The target is a DUF86 domain-containing protein from Brachyspira.

Target sequence: MKRSDNYLINDIKESIKSIEEYLSELKNKENFLSNRRMQKLMIYEIIMIGEAAAKISIETKNNYQNINWREISDMRNFLIHEYYEVSNNIIWETANKDIPKLKENIYSIKTE

Starting minibinder sequence: MDKEILKKVEKMLSDFEAFNKLSDKQKKSAVEQMATIVENALKGKGIMPGYQQLLLNIFKKKIGVEFDTFEELRDYVVKKALE

Backbone model:
């Protein structure tokens, strides 16, 4: 695994930790939908995950195809370029369902 | 991405007036997004729940057709791409 991939994977892990802290603080979807500050914080962390994922080498992506690299990168692209197409419901779904699956898979990557 | 899947998806999307009005960049993006549905279905791979909802919204906004569930969108796109 390339050294730059290790840094990118660690960036993803840090953003996952932040998302988990925000979810713990929010407790439910209704609180999220009524809290603009938390919405912005959540969006920021998801963008950071997608940005790091986009920079991961092709070699690493091929070795860890259980991770949905393209879907993660596409979510970031939509948040940046087509944010009118992304609702806070989609952000909540991403944080609550997609991120936990990513966590399991990303933490299985052997970093050296 | 399989070039044949991309070609068939683009042909299917070209039947929709809303798609044909998109910029070349938007058309390419939409084709790739719908082709991912087909490719994953053929490989027996799921699509993440949050991304499923995004794809539904994209299809409604960019193509002009609303499906009630992601499964309906997937079945439609796969059927058309394999015709």
């Amino acid at each position: 695994m390339k050294r730059s991939d290790n840094y990118l994977i660690n960036d993803i892990k840090e953003s996952i930790k932040s998302i988990e802290e925000y979810l713990s603080e929010l407790k439910n979807k209704e609180n999220f939908l009524s809290n603009r500050r938390m919405q912005k914080l959540m969006i920021y962390e998801i963008i950071m995950i997608g940005e790091a994922a986009a920079k991961i080498s092709i070699e690493t992506k091929n070795n860890y195809q259980n991770i949905n690299w393209r879907e993660i990168s596409d979510m970031r692209n939509f948040l940046i370029h087509e944010y009118y197409e992304v609702s806070n419901n989609i952000i909540w779904e991403t944080a609550n369902k997609d991120i936990p699956k990513l966590k399991e898979n990303i933490y299985s990557i052997k970093t050296e | 991405m399989d070039k044949e899947i991309l070609k068939k998806v683009e042909k299917m999307l070209s039947d929709f007036e809303a798609f044909n009005k998109l910029s070349d960049k938007q058309k390419k993006s939409a084709v790739e997004q719908m082709a991912t549905i087909v490719e994953n279905a053929l490989k027996g791979k799921g699509i993440m729940p949050g991304y499923q909802q995004l794809l539904l919204n994209i299809f409604k906004k960019k193509i002009g057709v609303e499906f009630d569930t992601f499964e309906e969108l997937r079945d439609y796109v796969v059927k058309k791409a394999l015709e």

All structures and changes in binding described here were predicted by computer, not measured.

## Design 1: Gln33Arg and Lys62Arg

The binder's Gln33, in helix 3, rested against target Phe78, while Lys62, in helix 4, formed a salt bridge with target Glu82. With arginine at both positions, the binder was predicted to bind better and became the working design. Both contacts survived, and Arg33 added a salt bridge to target Asp74. That charge pairing plausibly helped, although neither mutation was tried alone.

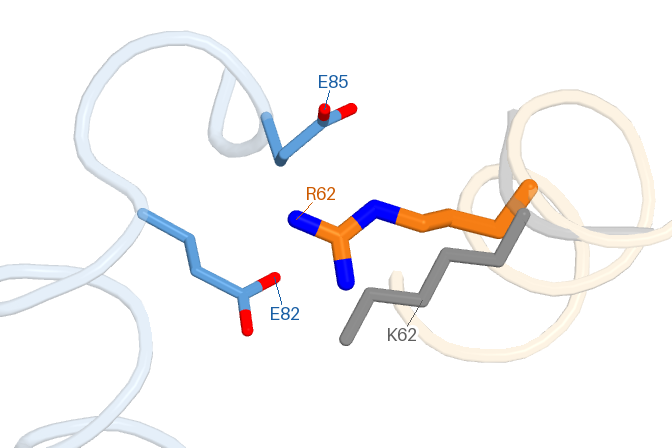
Lys62Arg beside target Glu82 and Glu85, with the old side chain gray, the new one orange and target residues blue. Dashes in these pictures mark polar contacts in a single prediction; the discussion ignores those that don't recur across predictions.

## Design 2: Lys45Tyr

Lys45, in a binder loop, hydrogen-bonded to the target's Asn68 and the backbone of its Gln65. Tyrosine left predicted binding about the same and was not kept. It only grazed Gln65, so the lost bonds were perhaps dispensable, or offset by a new salt bridge from Arg33 to target Glu82.

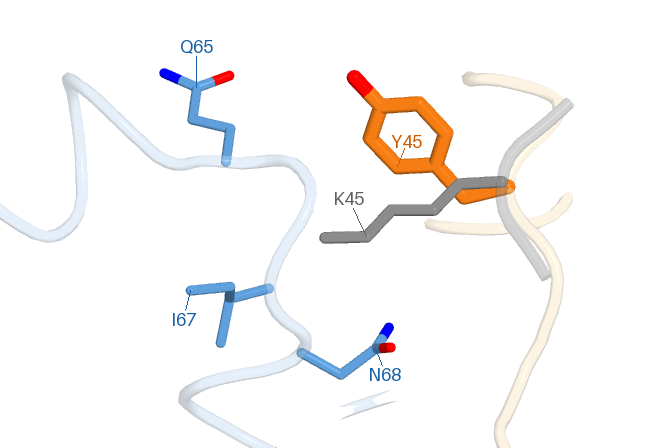
Lys45Tyr near target Gln65, Ile67 and Asn68.

## Design 3: Gln53Glu and Ile58Met

In binder helix 4, Gln53 brushed target Ile90, and Ile58 lay against target Phe78 and Glu85. The mutant was predicted to bind about as well as the working design, which stayed in place. Glu53 made only glancing contacts, and Met58 retained Phe78 but not Glu85. Gains and losses elsewhere may have balanced out.

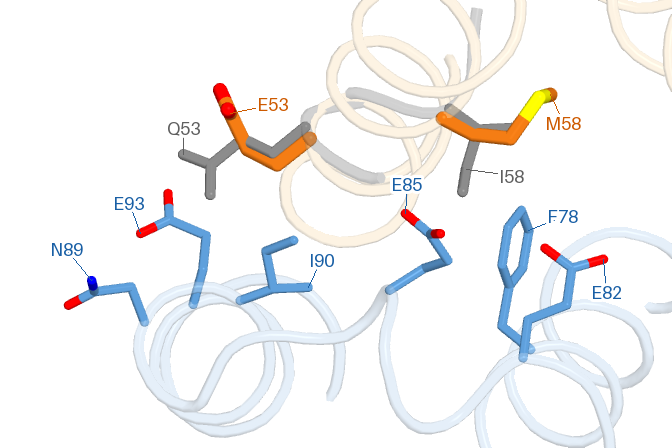
Gln53Glu and Ile58Met among target residues including Phe78, Glu85, Ile90 and Glu93.

## Design 4: Ser29Thr

Ser29, in binder helix 3, had no lasting contact with the target. The threonine version was predicted to bind more tightly and was carried forward. Thr29 made no stable contact either, so its own interactions did not explain the gain. The effect may have been indirect, since binder Met1, Tyr51 and Gln53 now met target Arg70, Phe78 and Ile90, respectively.

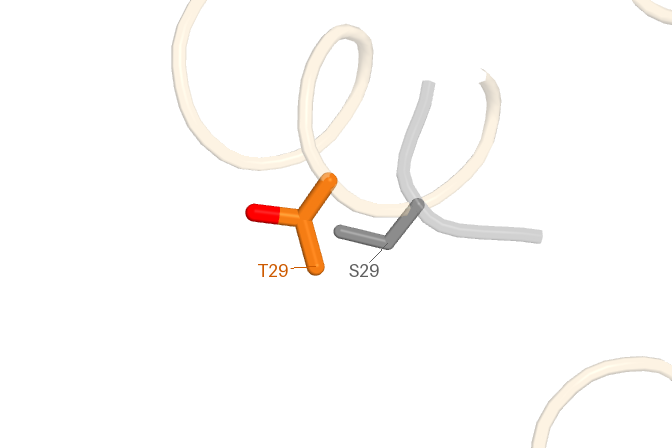
Ser29Thr, with no target residue near enough to draw.

## Design 5: Lys45Arg and Asn57Phe

Binder Lys45 hydrogen-bonded to the target loop at Gln65, Ile67 and Asn68, while Asn57, in helix 4, just reached target Glu85. Better predicted binding made this pair part of the working design. Arg45 gave up the hydrogen bonds, but Phe57 settled against target Phe78 and Ile90. Covering that hydrophobic surface with an aromatic ring was the likelier benefit, though this design alone could not separate the mutations.

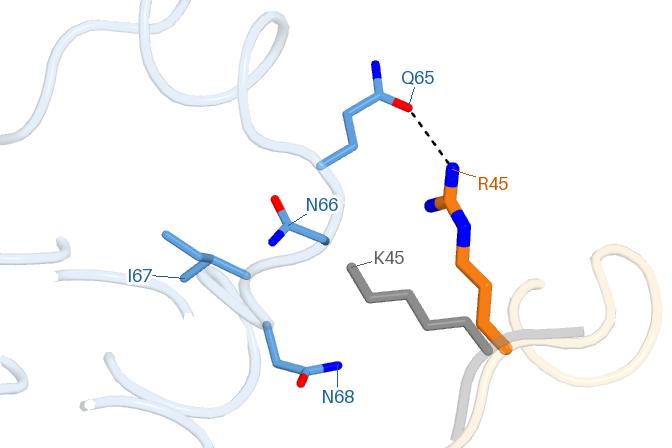
Lys45Arg beside target Gln65, Asn66, Ile67 and Asn68.

## Design 6: Arg33Tyr and Phe57Val

Binder Arg33 paired with target Asp74, and Phe57 covered target Phe78 and Ile90. Replacing both gave a design predicted to bind far more weakly, and it was dropped. Tyr33 leaned on Asp74 and Phe78 without a salt bridge, while the smaller Val57 scarcely reached target Glu85 and Ile90. Lost charge, lost bulk or both could have been responsible.

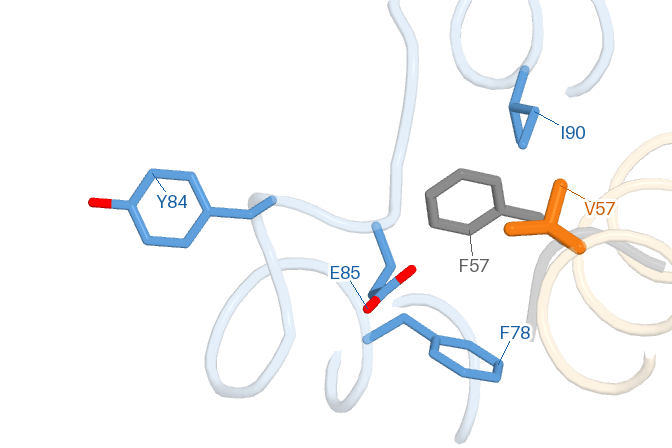
Phe57Val near target Phe78, Tyr84, Glu85 and Ile90.

## Design 7: Gly50Tyr and Tyr51Arg

Early in binder helix 4, Gly50 and Tyr51 both made backbone hydrogen bonds to target Asp98. Tyr51 also lay across target Glu71, Asp74 and Met75, hydrogen-bonding to Asp74. This design was predicted to bind far worse and was discarded. It could not be placed reliably on the target, so its contacts were unknown. Crowding at position 50 and loss of the ring at 51 were both plausible causes.

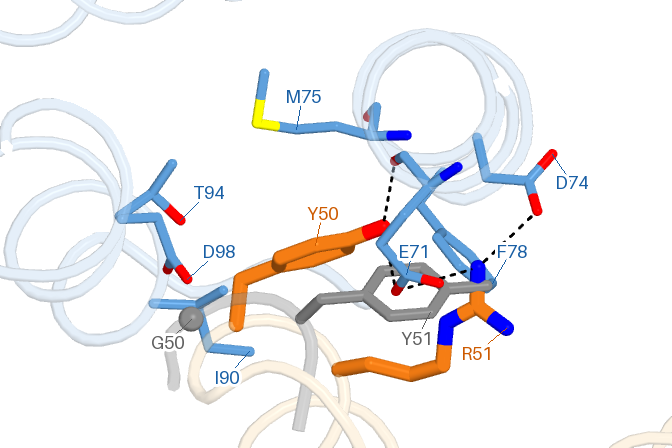
Gly50Tyr and Tyr51Arg among target residues including Glu71, Asp74, Met75 and Asp98.

## Design 8: Arg33Ala and Arg45Leu

Binder Arg33 held its salt bridge to target Asp74, whereas Arg45 only skimmed target Gln65. Without these arginines the binder was predicted to bind worse, so both stayed. Ala33 touched target Phe78, Leu45 found no lasting partner, and Phe57 slipped off Phe78. The missing salt bridge probably mattered more than the faint loop contact.

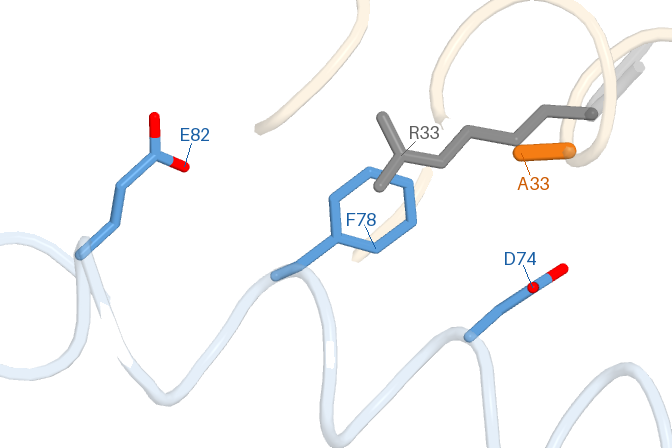
Arg33Ala near target Asp74, Phe78 and Glu82.

## Design 9: Tyr51Ile

Binder Tyr51, which contacted target Glu71, Asp74, Met75 and Asp98, was now changed alone. The prediction was for much weaker binding, and tyrosine was retained. No dependable bound arrangement emerged, but the single mutation tied the loss to this position. A branched aliphatic side chain presumably could replace neither the flat ring nor its hydrogen-bonding hydroxyl.

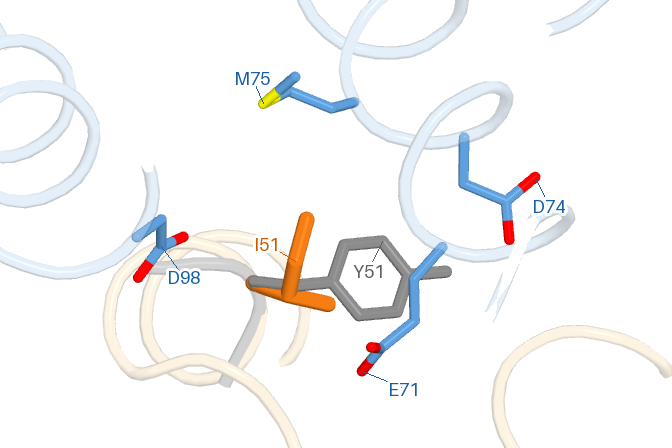
Tyr51Ile beside target Glu71, Asp74, Met75 and Asp98.

## Design 10: Arg33Lys and Gly50Asn

Binder Arg33 paired with target Asp74, and the Gly50 backbone bonded to target Asp98. Predicted to bind far worse, the double mutant was set aside. Its position on the target was uncertain. Because lysine preserves the positive charge, suspicion fell on Asn50, whose side chain might obstruct a close backbone approach, but Lys33 could also have contributed.

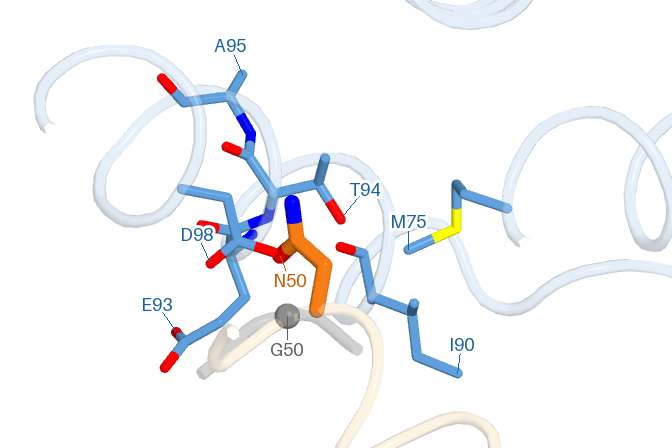
Gly50Asn laid onto the earlier design's pose, near target Met75, Ile90, Thr94 and Asp98.

## Design 11: Arg33Leu and Asn40Gln

Along binder helix 3, Arg33 engaged target Asp74 and Asn40 hydrogen-bonded to target Glu71. The altered binder was predicted to bind much more weakly and was not adopted. Leu33 still touched Asp74 but offered no charge, and the longer Gln40 hardly met Glu71. Each mutation removed a polar interaction, so either may have mattered.

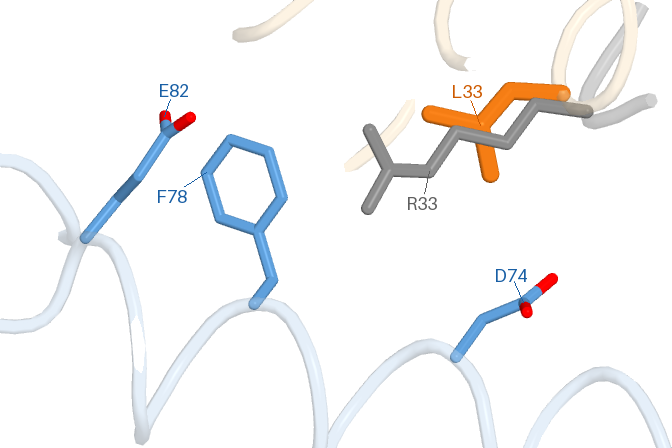
Arg33Leu beside target Asp74, Phe78 and Glu82.

## Design 12: Arg33Asn and Met48Ser

Binder Arg33 bridged to target Asp74, while loop residue Met48 nestled among target Asn68, Glu71, Ile72 and Asp98. This combination was predicted to bind more weakly, leaving the working design unchanged. Asn33 hydrogen-bonded to Asp74, and Ser48 bonded to Glu71 and touched Asp98 but lost Asn68 and Ile72. The new hydrogen bonds apparently could not repay the lost charge and packing.

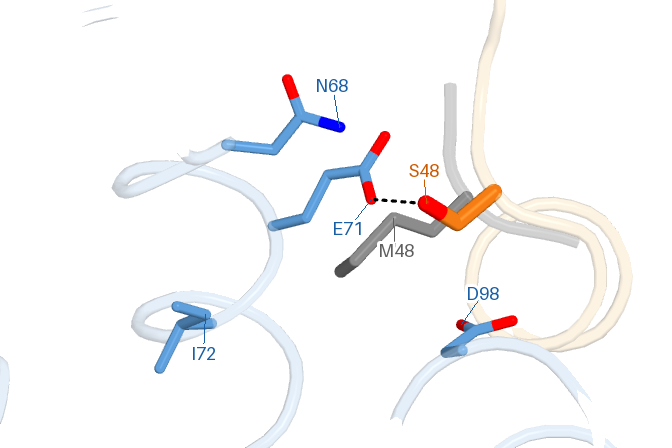
Met48Ser among target Asn68, Glu71, Ile72 and Asp98.

## Design 13: Arg45Lys

Binder Arg45, in light contact with target Gln65, reverted to lysine. Predicted binding was essentially unchanged, and arginine stayed. Lys45 only brushed target Gln65 and Asn68. With the two residues apparently interchangeable, Asn57Phe stood out as the source of the gain in design 5.

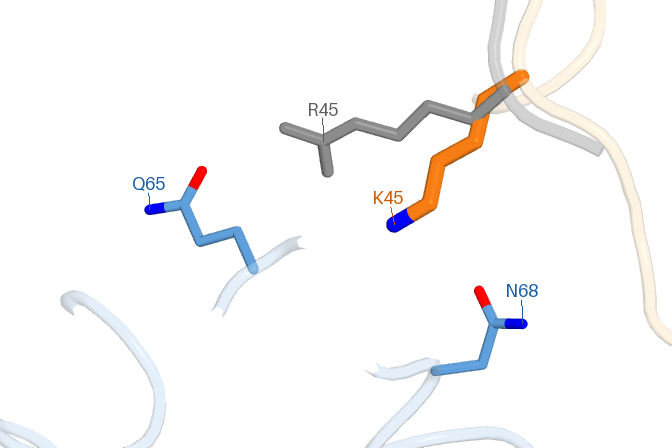
Arg45Lys near target Gln65 and Asn68.

## Design 14: Ile58Val and Lys61Leu

In binder helix 4, Ile58 rested on target Phe78, and Lys61 had no regular partner. Together the mutations gave a binder predicted to bind better, which became the working design. Val58 kept Phe78 and Leu61 remained unengaged, so local contacts offered no explanation. A small repositioning may have helped, as Arg33 gained a salt bridge to target Glu82 and Met1 met target Arg70.

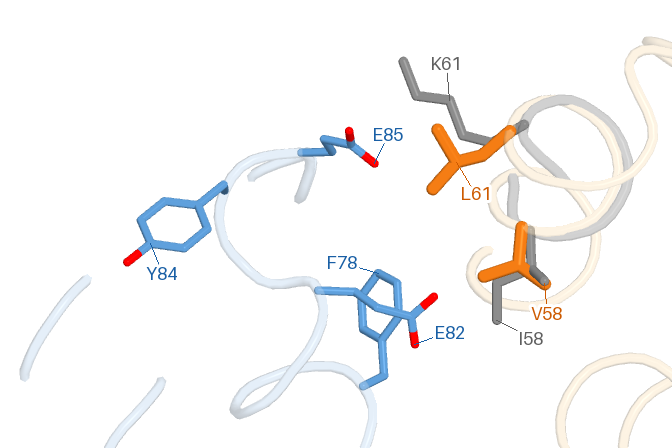
Ile58Val and Lys61Leu near target Phe78, Glu82, Tyr84 and Glu85.

## Design 15: Arg33Lys and Arg45Gly

Binder Arg33 now spanned target Asp74 and Glu82, and Arg45 hydrogen-bonded to the backbone of target Gln65. The mutant was predicted to bind far worse and was rejected. Lys33 paired only with Asp74, Gly45 lost the loop contact, and hydrogen bonds from Asn40 to target Glu71 and Tyr51 to target Asp98 disappeared. Lysine lacks arginine's broad charged group, and glycine may have loosened the loop, but their effects could not be separated.

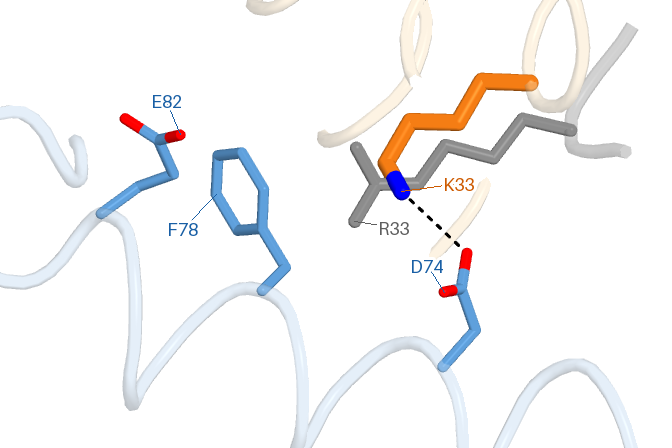
Arg33Lys beside target Asp74, Phe78 and Glu82.

## Design 16: Pro49Tyr

Pro49, at the start of binder helix 4, sat against target Lys97. Tyrosine made little difference to predicted binding and was not carried forward. Tyr49 kept Lys97, reached target Asp98 and made a backbone hydrogen bond to it, while Tyr51 lost its own, suggesting an even trade.

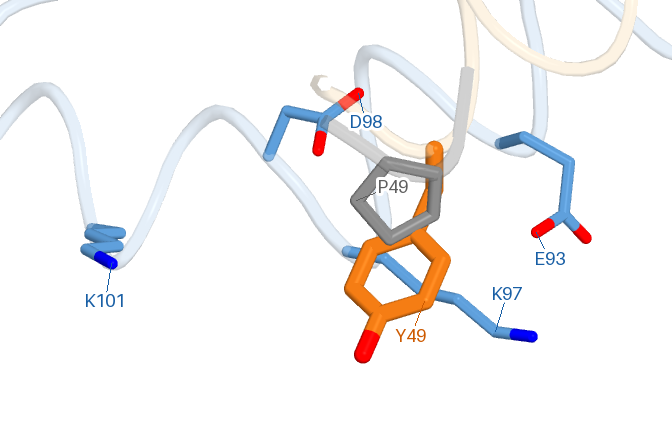
Pro49Tyr near target Glu93, Lys97, Asp98 and Lys101.

## The final design

Design 14 was the best overall and was predicted to bind far better than the start. It carried Ser29Thr, Gln33Arg, Lys45Arg, Asn57Phe, Ile58Val, Lys61Leu and Lys62Arg.

Final sequence: MDKEILKKVEKMLSDFEAFNKLSDKQKKTAVERMATIVENALKGRGIMPGYQQLLLFVFKLRIGVEFDTFEELRDYVVKKALE

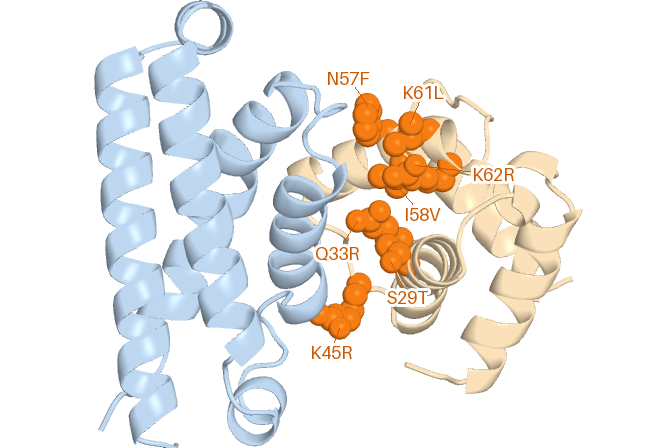
The final complex, with the target pale blue, the binder pale orange and side chains that differ from the start as orange spheres.

## What this target wants

The predictions favored positive charge facing the target's Asp74 and Glu82, supplied by binder Arg33 and Arg62. Every design that replaced Arg33 fared worse, although each also carried another mutation. They also favored hydrophobic cover over target Phe78 and Ile90, with an aromatic ring at binder position 57 alongside Leu54 and Val58.

Around target Glu71, Asp74 and Asp98, the clearest preference was for binder Tyr51. Paired mutations suggested also keeping a short hydrogen-bonding side chain at binder position 40, a long hydrophobic one at 48 and glycine at 50. Binder positions 45, 49, 53 and 58 tolerated some variation. The changes to avoid, on these predictions, were removing the rings at 51 or 57, giving up Arg33, shrinking Met48 and adding a side chain at 50.